# Minibinder variants against a DUF4268 domain-containing protein

The binder covers a mixed surface on a DUF4268 domain-containing protein from Bacteroidia. A target helix carrying both charged and hydrophobic side chains lies beside a stretch of strand and loop that offers aromatic rings and exposed backbone.

Target sequence: MYSKEELKQLKKEFWEGFGTYCSHIPALKRRKSKFMLYNTKMKGVEMKFDATREGAFVILEINLHNPKDRLEKYEQFEQYKTIMEKQFPDGLIWDFAYVREAGNEVCRIYTTKTGIDIHRRIQWMEFYEFMATEMLKLEKAFKTVKEAIE

Starting binder, 71 residues: MEAEAREIEELIRRLLRNATTPAEREAAEQYARAWESFKGVVAELAPTDPEAARRYVSYLPALREQGRRLQ

Computed backbone of the complex, before any changes:
């Protein structure tokens, strides 16, 4: 198994490889930033990747501290569920209440590819393909819904 | 509402009892934390903003479904 330092290096290599992979995608070539991430221009809404031993995750996260405000934002997206899921034939996973390790509650709307493991370098291309493709779809859905609610 | 809460608590006990891998245990523990956080938010809102508390409680079925997916 990997030491603490080896895991740190492995994750660094994984994310550097993802950056390289994305630099060759025509849809991303002209962008100043490849993806929105924390820069969605909507308060309390971030886009995230996660890559673990269980799989890849592409996530829209609502992290407003006030539970009432967080619920209102979640409901805004939920009203447009058909639009959010337009490019997702199997739908998205809508988690109303997820508690991060830091202890704070967030909402998550996400898609995942299971059965791939970040510790297996041979599977990294499967991560990259899923992550780039699904984030482009999720950002497009987010932009459309943002225009509808603002 | 009481029936859904009892089902969630039974799910948590079952998930924790049946977890055999670190990933399964972490998922069960995350779900348990989500349940405790949910109850805490409802308890905090109930005296000060009962409309918000009622809206939060209306998501009990969604929270139960999250736990069912972990089985």
């Amino acid at each position: 198994m990997y030491s603490k330092e080896e895991l740190k290096q492995l994750k660094k290599e994984f994310w550097e490889g993802f950056g390289t992979y994305c630099s060759h995608i025509p849809a991303l070539k002209r962008r100043k930033s490849k993806f929105m991430l924390y820069n969605t221009k909507m308060k309390g809404v971030e886009m995230k990747f996660d890559a673990t031993r269980e799989g890849a995750f592409v996530i829209l996260e609502i992290n407003l501290h006030n539970p009432k405000d967080r619920l209102e934002k979640y409901e805004q997206f939920e009203q447009y569920k058909t639009i959010m899921e337009k490019q997702f034939p199997d739908g998205l996973i809508w988690d109303f209440a997820y508690v991060r390790e830091a202890g704070n509650e967030v909402c998550r709307i996400y898609t995942t590819k299971t059965g791939i493991d970040i510790h297996r370098r041979i599977q990294w291309m499967e991560f990259y393909e899923f992550m780039a493709t699904e984030m482009l779809k999720l950002e497009k859905a987010f932009k459309t819904v943002k225009e509808a609610i603002e | 509402m009481e029936a859904e809460a009892r089902e969630i608590e039974e799910l948590i006990r079952r998930l924790l009892r049946n977890a055999t891998t670190p990933a399964e245990r972490e998922a069960a523990e995350q779900y348990a934390r989500a349940w405790e956080s949910f109850k805490g938010v409802v308890a905090e809102l109930a005296p000060t903003d009962p409309e918000a508390a009622r809206r939060y409680v209306s998501y009990l079925p969604a929270l139960r479904e999250q736990g069912r997916r972990l089985q």

The binder's second helix runs along target F96 to V99 and reaches E105 and P67. Its third helix crosses target K68, L71, Y74, E75 and E78 and continues to D95 and F96. All structures and effects on binding here come from a prediction model, so they are plausible estimates rather than measurements. Each variant is compared with the parent sequence, meaning the best design up to that point.

## 1. S37K, Y59N and Q66H

With S37K, Y59N and Q66H together, predicted binding is much weaker. In the parent, binder S37 hydrogen-bonds to target E105, and binder Q66 to the backbone of target F96. Binder Y59 lies against target L71, Y74 and F96 and hydrogen-bonds to E75 and E78. The variant cannot be placed reliably on the target, and no single mutation can be blamed.

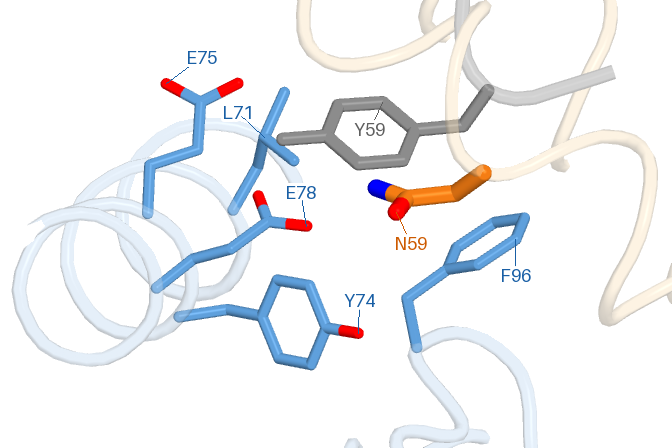
Y59N, with the old side chain in gray, the new one in orange, and target L71, Y74, E75, E78 and F96 in blue. Each close-up shows one of several predicted models, with close polar atoms joined by dashes; the text follows the consensus of the predictions, so the two can differ.

## 2. Q30F

Q30F has a strongly negative predicted effect. The glutamine, on binder helix 2, rests against target Y98. Phenylalanine could in principle stack with that tyrosine, but no dependable complex emerges. A rigid ring may fit this spot less well than a flexible polar chain.

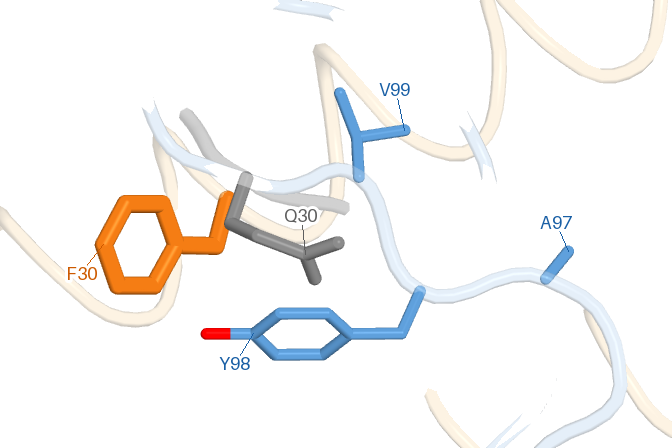
Q30F beside target A97, Y98 and V99.

## 3. R55E

Computed binding goes down sharply with R55E. The arginine, on binder helix 3, forms a salt bridge with target E75. The variant's placement is uncertain, but reversing the charge probably turns attraction into repulsion.

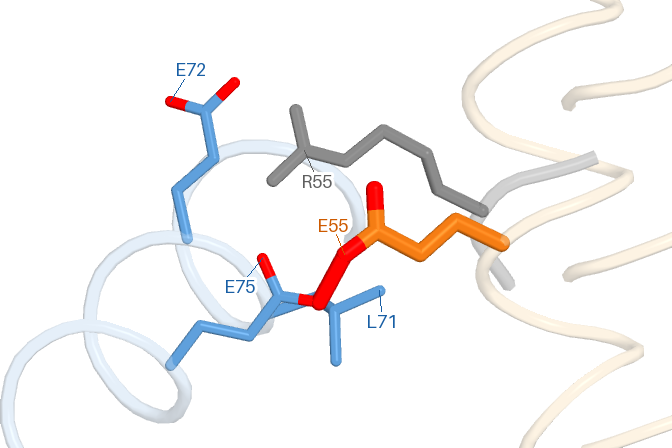
R55E with target L71, E72 and E75.

## 4. A52Y

A52Y greatly reduces predicted binding. The alanine sits against target K68, early in binder helix 3. The model finds no convincing arrangement with tyrosine, perhaps because the helices approach too closely here to admit a ring.

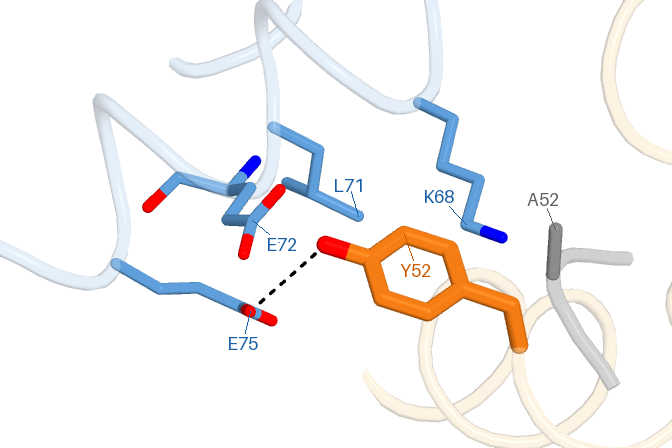
A52Y near target K68, L71, E72 and E75.

## 5. R33P

For R33P, predicted binding is weaker. The arginine contacts target V99, while the variant has no well-defined position on the target. Proline lacks a backbone NH and probably disturbs binder helix 2, besides removing the long side chain.

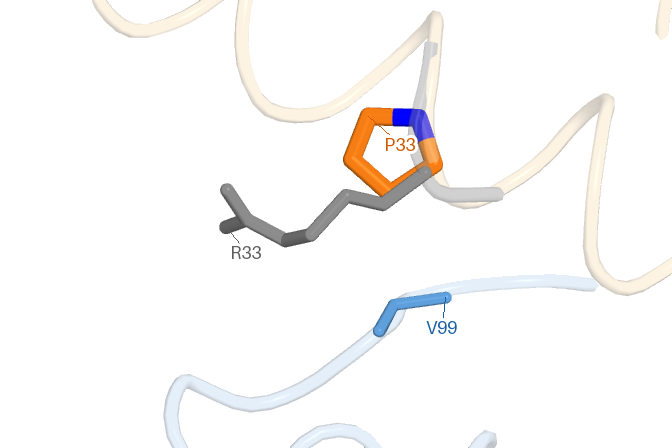
R33P and target V99.

## 6. Y59W

The predicted effect of Y59W is strongly negative. Tyrosine suits this site in that its ring meets target L71, Y74 and F96 while its hydroxyl can bond to E75 and E78. Tryptophan yields no trustworthy complex, suggesting that an aromatic side chain also needs the matching size and polar tip.

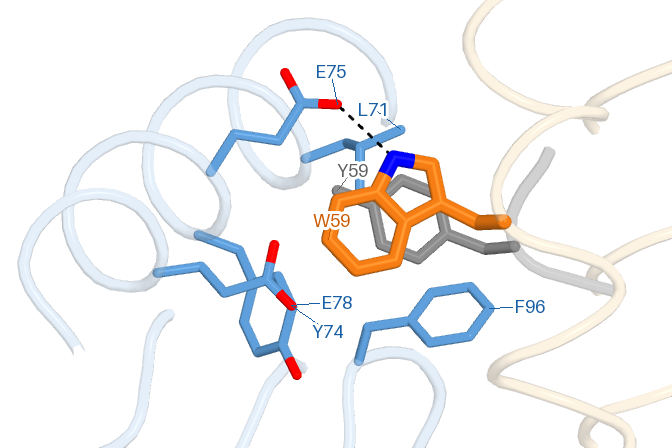
Y59W among target L71, Y74, E75, E78 and F96.

## 7. A62S

A62S makes predicted binding much stronger. The alanine, on binder helix 3, has no consistent target contact, and serine only grazes target W94 and F96. Elsewhere, binder Y59 gains packing against target E78, and binder Y56 loses contact with target P67. A small hydroxyl may suit the exposed backbone nearby, though these contacts do not explain so large a gain. This variant becomes the parent sequence.

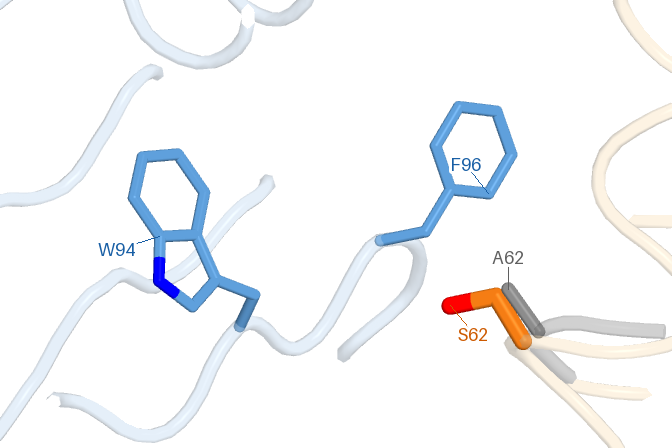
A62S next to target W94 and F96.

## 8. V41F

With V41F, computed binding drops steeply. The valine, on binder helix 2, touches target P67; phenylalanine keeps that contact and extends to E105. Binder Y56 regains target P67 but loses its hydrogen bond to target E105. The new ring may deprive that carboxylate of a partner without offering a replacement.

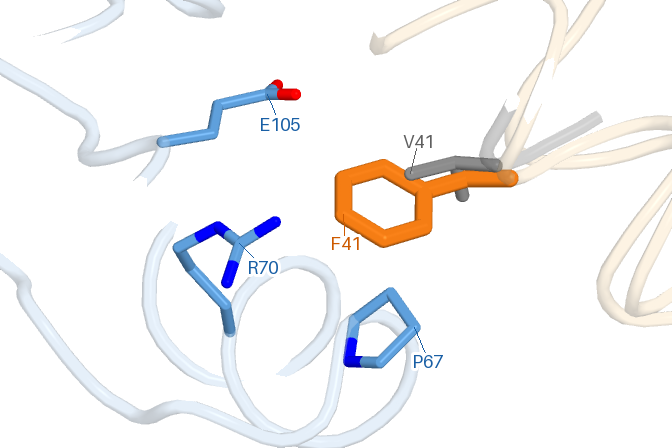
V41F with target P67, R70 and E105.

## 9. S62L

Predicted binding is greatly reduced by S62L. Serine lightly brushes target W94 and F96, whereas the leucine variant cannot be positioned with confidence. Since alanine and serine both give a defined complex, space here is probably tight.

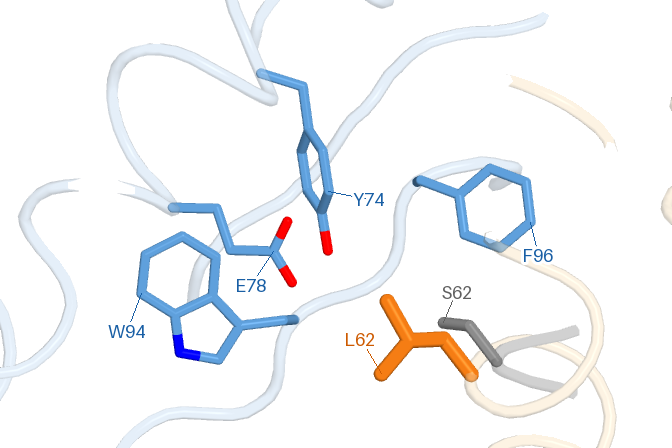
S62L near target Y74, E78, W94 and F96.

## 10. R55E with S62 present

R55E, now in the parent carrying S62, again makes predicted binding much weaker. This time the complex is interpretable: the salt bridge is gone, and binder E55 sits against the like charge of target E75, supporting repulsion as a cause. Farther along, binder Q66 trades a backbone hydrogen bond at target A97 for one at W94, and binder R69 loses its salt bridge to target D95.

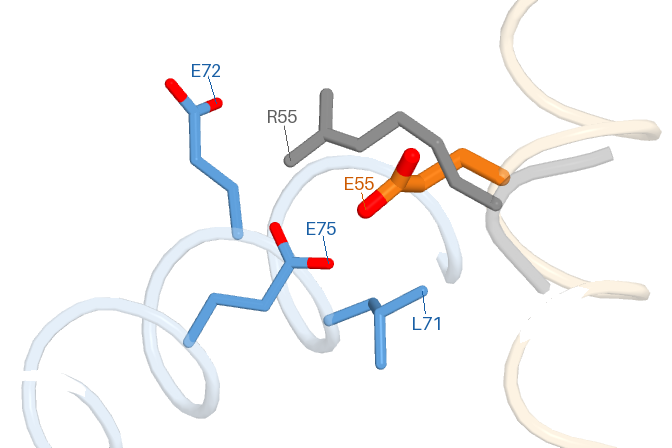
R55E alongside target L71, E72 and E75.

## 11. V41Y

V41Y has a negative predicted effect. Like phenylalanine, tyrosine keeps valine's contact with target P67, reaches target E105 and costs binder Y56 its hydrogen bond there. However, it makes its own hydrogen bonds to target R70 and E105, and binder R33 gains bonds to the backbone of target V99 and R100. These may explain the milder penalty, but valine stays.

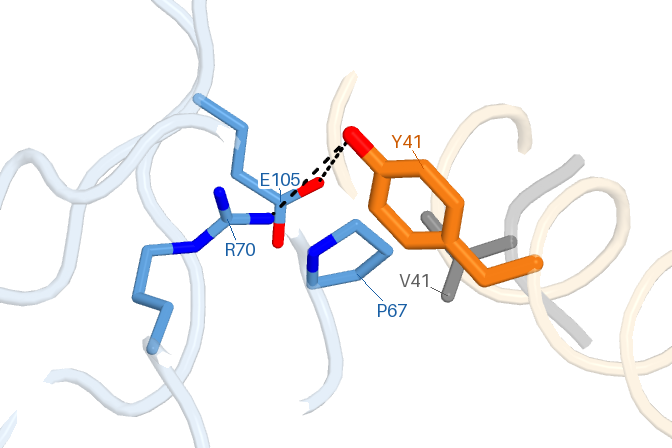
V41Y beside target P67, R70 and E105.

## 12. Q66L

Computed binding goes far down with Q66L. The glutamine, on binder helix 3, leans on target D95 and hydrogen-bonds to the backbone of F96 and A97. Leucine keeps only the D95 contact. Binder S62 and L63 settle against target F96, but binder A34 loses its packing against target A97, and binder R69 its salt bridge to target D95. In this parent, the added packing apparently cannot offset the losses.

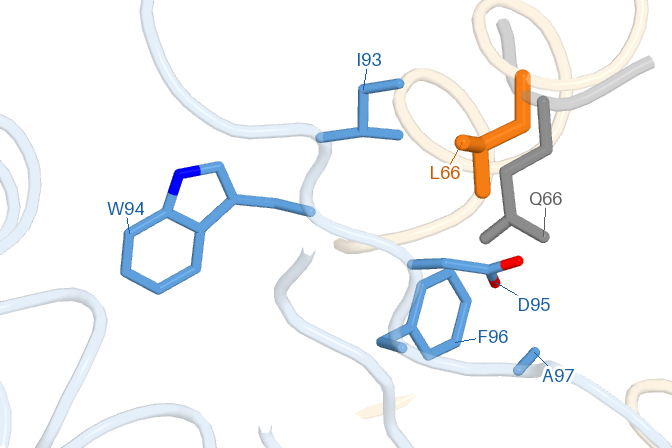
Q66L against the target stretch from I93 to A97.

## 13. Q66W

Q66W leaves predicted binding much weaker. No reliable complex shows what replaces glutamine's hydrogen bonds to target F96 and A97. The bulky indole may simply be hard to fit so close to the target backbone.

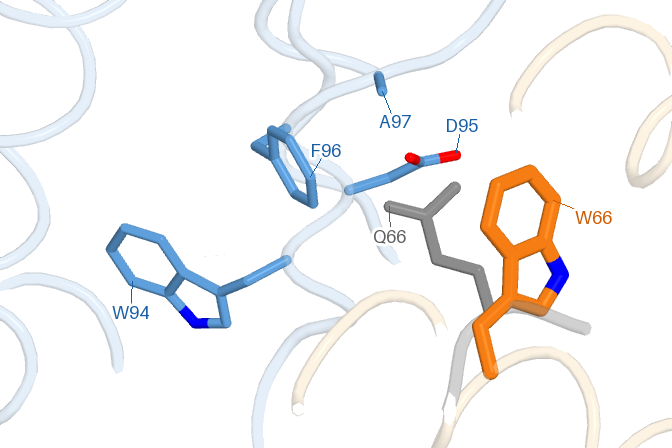
Q66W with target W94, D95, F96 and A97.

## 14. Q66R

Predicted binding is improved by Q66R. Arginine keeps glutamine's contact with target D95 and its backbone hydrogen bond to A97, though not the one to F96. It also forms a salt bridge with target D95, which binder R69 gives up. Pairing with the acid while still reaching the backbone may account for the gain. R66 joins S62 in the parent sequence.

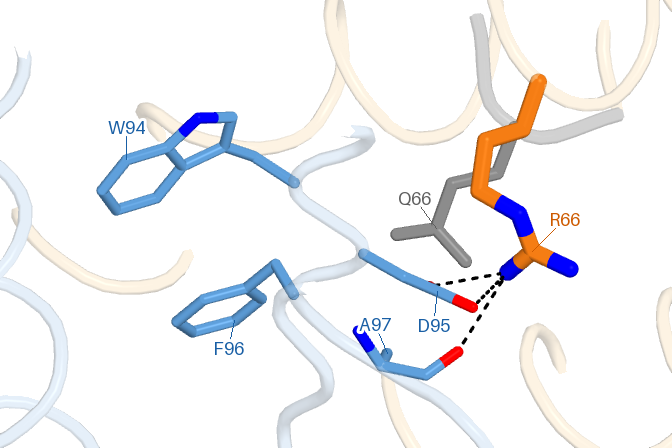
Q66R beside target W94, D95, F96 and A97.

## 15. D49L, R55L and Y59A

Combining D49L, R55L and Y59A has a strongly negative predicted effect. In the parent, binder D49 and R55 form salt bridges with target K68 and E75, respectively, and binder Y59 covers target L71, Y74, E78 and F96. The variant lacks those charges and the ring, and its placement is unreliable. Each loss is plausibly costly, but their shares cannot be separated.

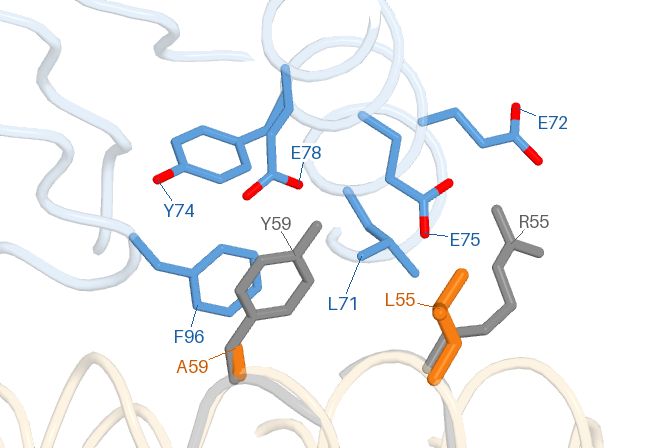
Y59A and R55L laid onto the parent's pose, with target L71, E72, Y74, E75, E78 and F96.

## 16. E26A, A34N and R66Q

Computed binding goes up with E26A, A34N and R66Q. Binder position 26 has no consistent target contact before or after. Where A34 only skims target A97 and V99, N34 rests against A97 and Y98 and hydrogen-bonds to the V99 backbone. Binder Q66 loses arginine's salt bridge but still touches target D95 and bonds to the A97 backbone.

Binder Q30 also gains a hydrogen bond to target Y98, and binder S62 one to the backbone of target W94, while binder R33 leaves target V99. N34 is a plausible contributor, but no variant isolates it. All three mutations carry forward into the parent sequence.

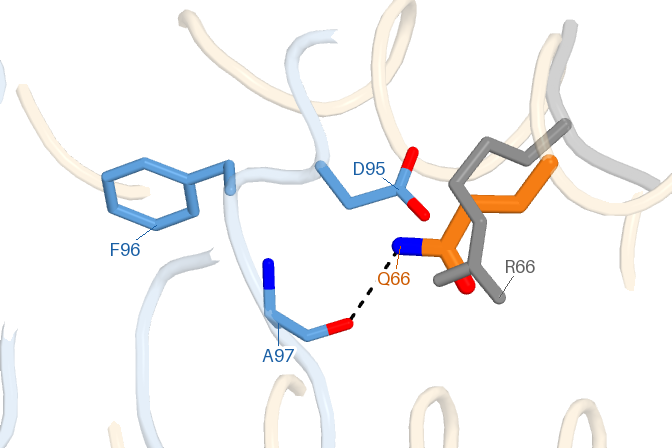
R66Q with target D95, F96 and A97.

## 17. Q66I

With Q66I, predicted binding is essentially unchanged. Isoleucine keeps the contact with target D95 but cannot hydrogen-bond to A97. Binder L63 shifts from target A97 to F96, and binder Q30 and S62 lose hydrogen bonds to target Y98 and F96, respectively. The contacts do not explain why isoleucine is tolerated when leucine is not; both side-chain shape and parent differ. The parent keeps Q66.

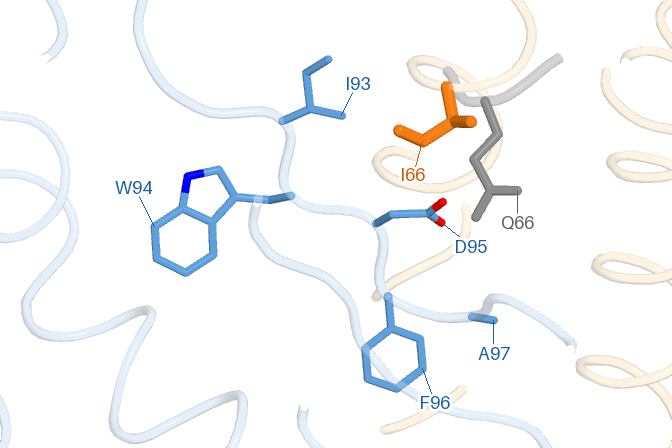
Q66I along the target stretch from I93 to A97.

## 18. Q30S, N34S and Q66D

Q30S, N34S and Q66D together greatly reduce predicted binding. Binder S30 hardly reaches target Y98 and lacks glutamine's hydrogen bonds to Y98 and V99. Binder S34 bonds to the backbone of target A97 but gives up asparagine's packing and its bond to V99. Binder D66 loses the bond to target A97 and brings a negative charge close to D95. Shorter reach and repulsion may both contribute.

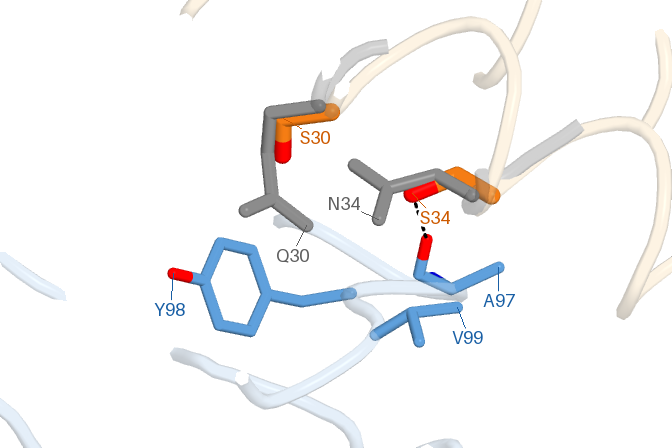
N34S and Q30S near target A97, Y98 and V99.

## The best design and what the target favors

Variant 16 is the best overall, with much stronger predicted binding than the start. It differs from the starting binder by E26A, A34N and A62S.

Final sequence: MEAEAREIEELIRRLLRNATTPAERAAAEQYARNWESFKGVVAELAPTDPEAARRYVSYLPSLREQGRRLQ

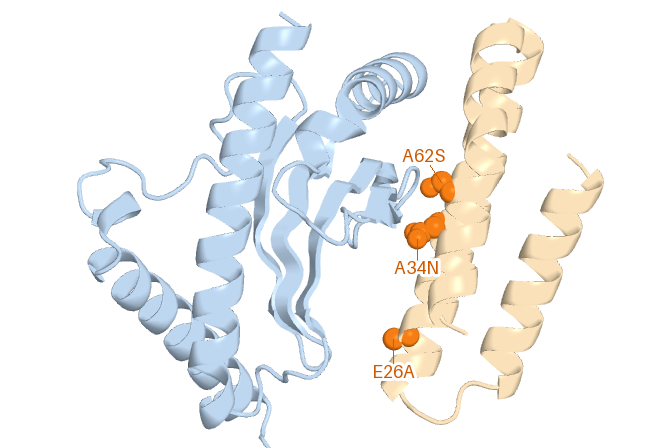
The whole final complex, with the target in pale blue, the binder in pale orange and the side chains changed by E26A, A34N and A62S as orange spheres.

At the center, the predictions favor aromatic binder residues F38, Y56 and Y59 around target F96. The tyrosines add hydrogen bonds, Y56 to target R70 and E105 and Y59 to target E78. Complementary charges surround them: binder D49, R55 and R69 pair with target K68, E75 and D95, respectively.

Along target W94 to V99, the predictions favor polar side chains that reach the backbone. Binder S62, the largest gain from a single mutation, bonds to target W94 and F96 in the final model, and the amides of binder Q30 and N34 bond to target V99. Binder position 66 accepts glutamine or arginine, with arginine ahead in the direct comparison, and tolerates isoleucine in the final parent.

The predictions disfavor extra bulk at binder positions 41, 52 and 62, phenylalanine at 30, proline at 33, tryptophan at 59 or 66, and leucine at 66. They also argue against an acid facing target E75 and, less certainly, one facing target D95.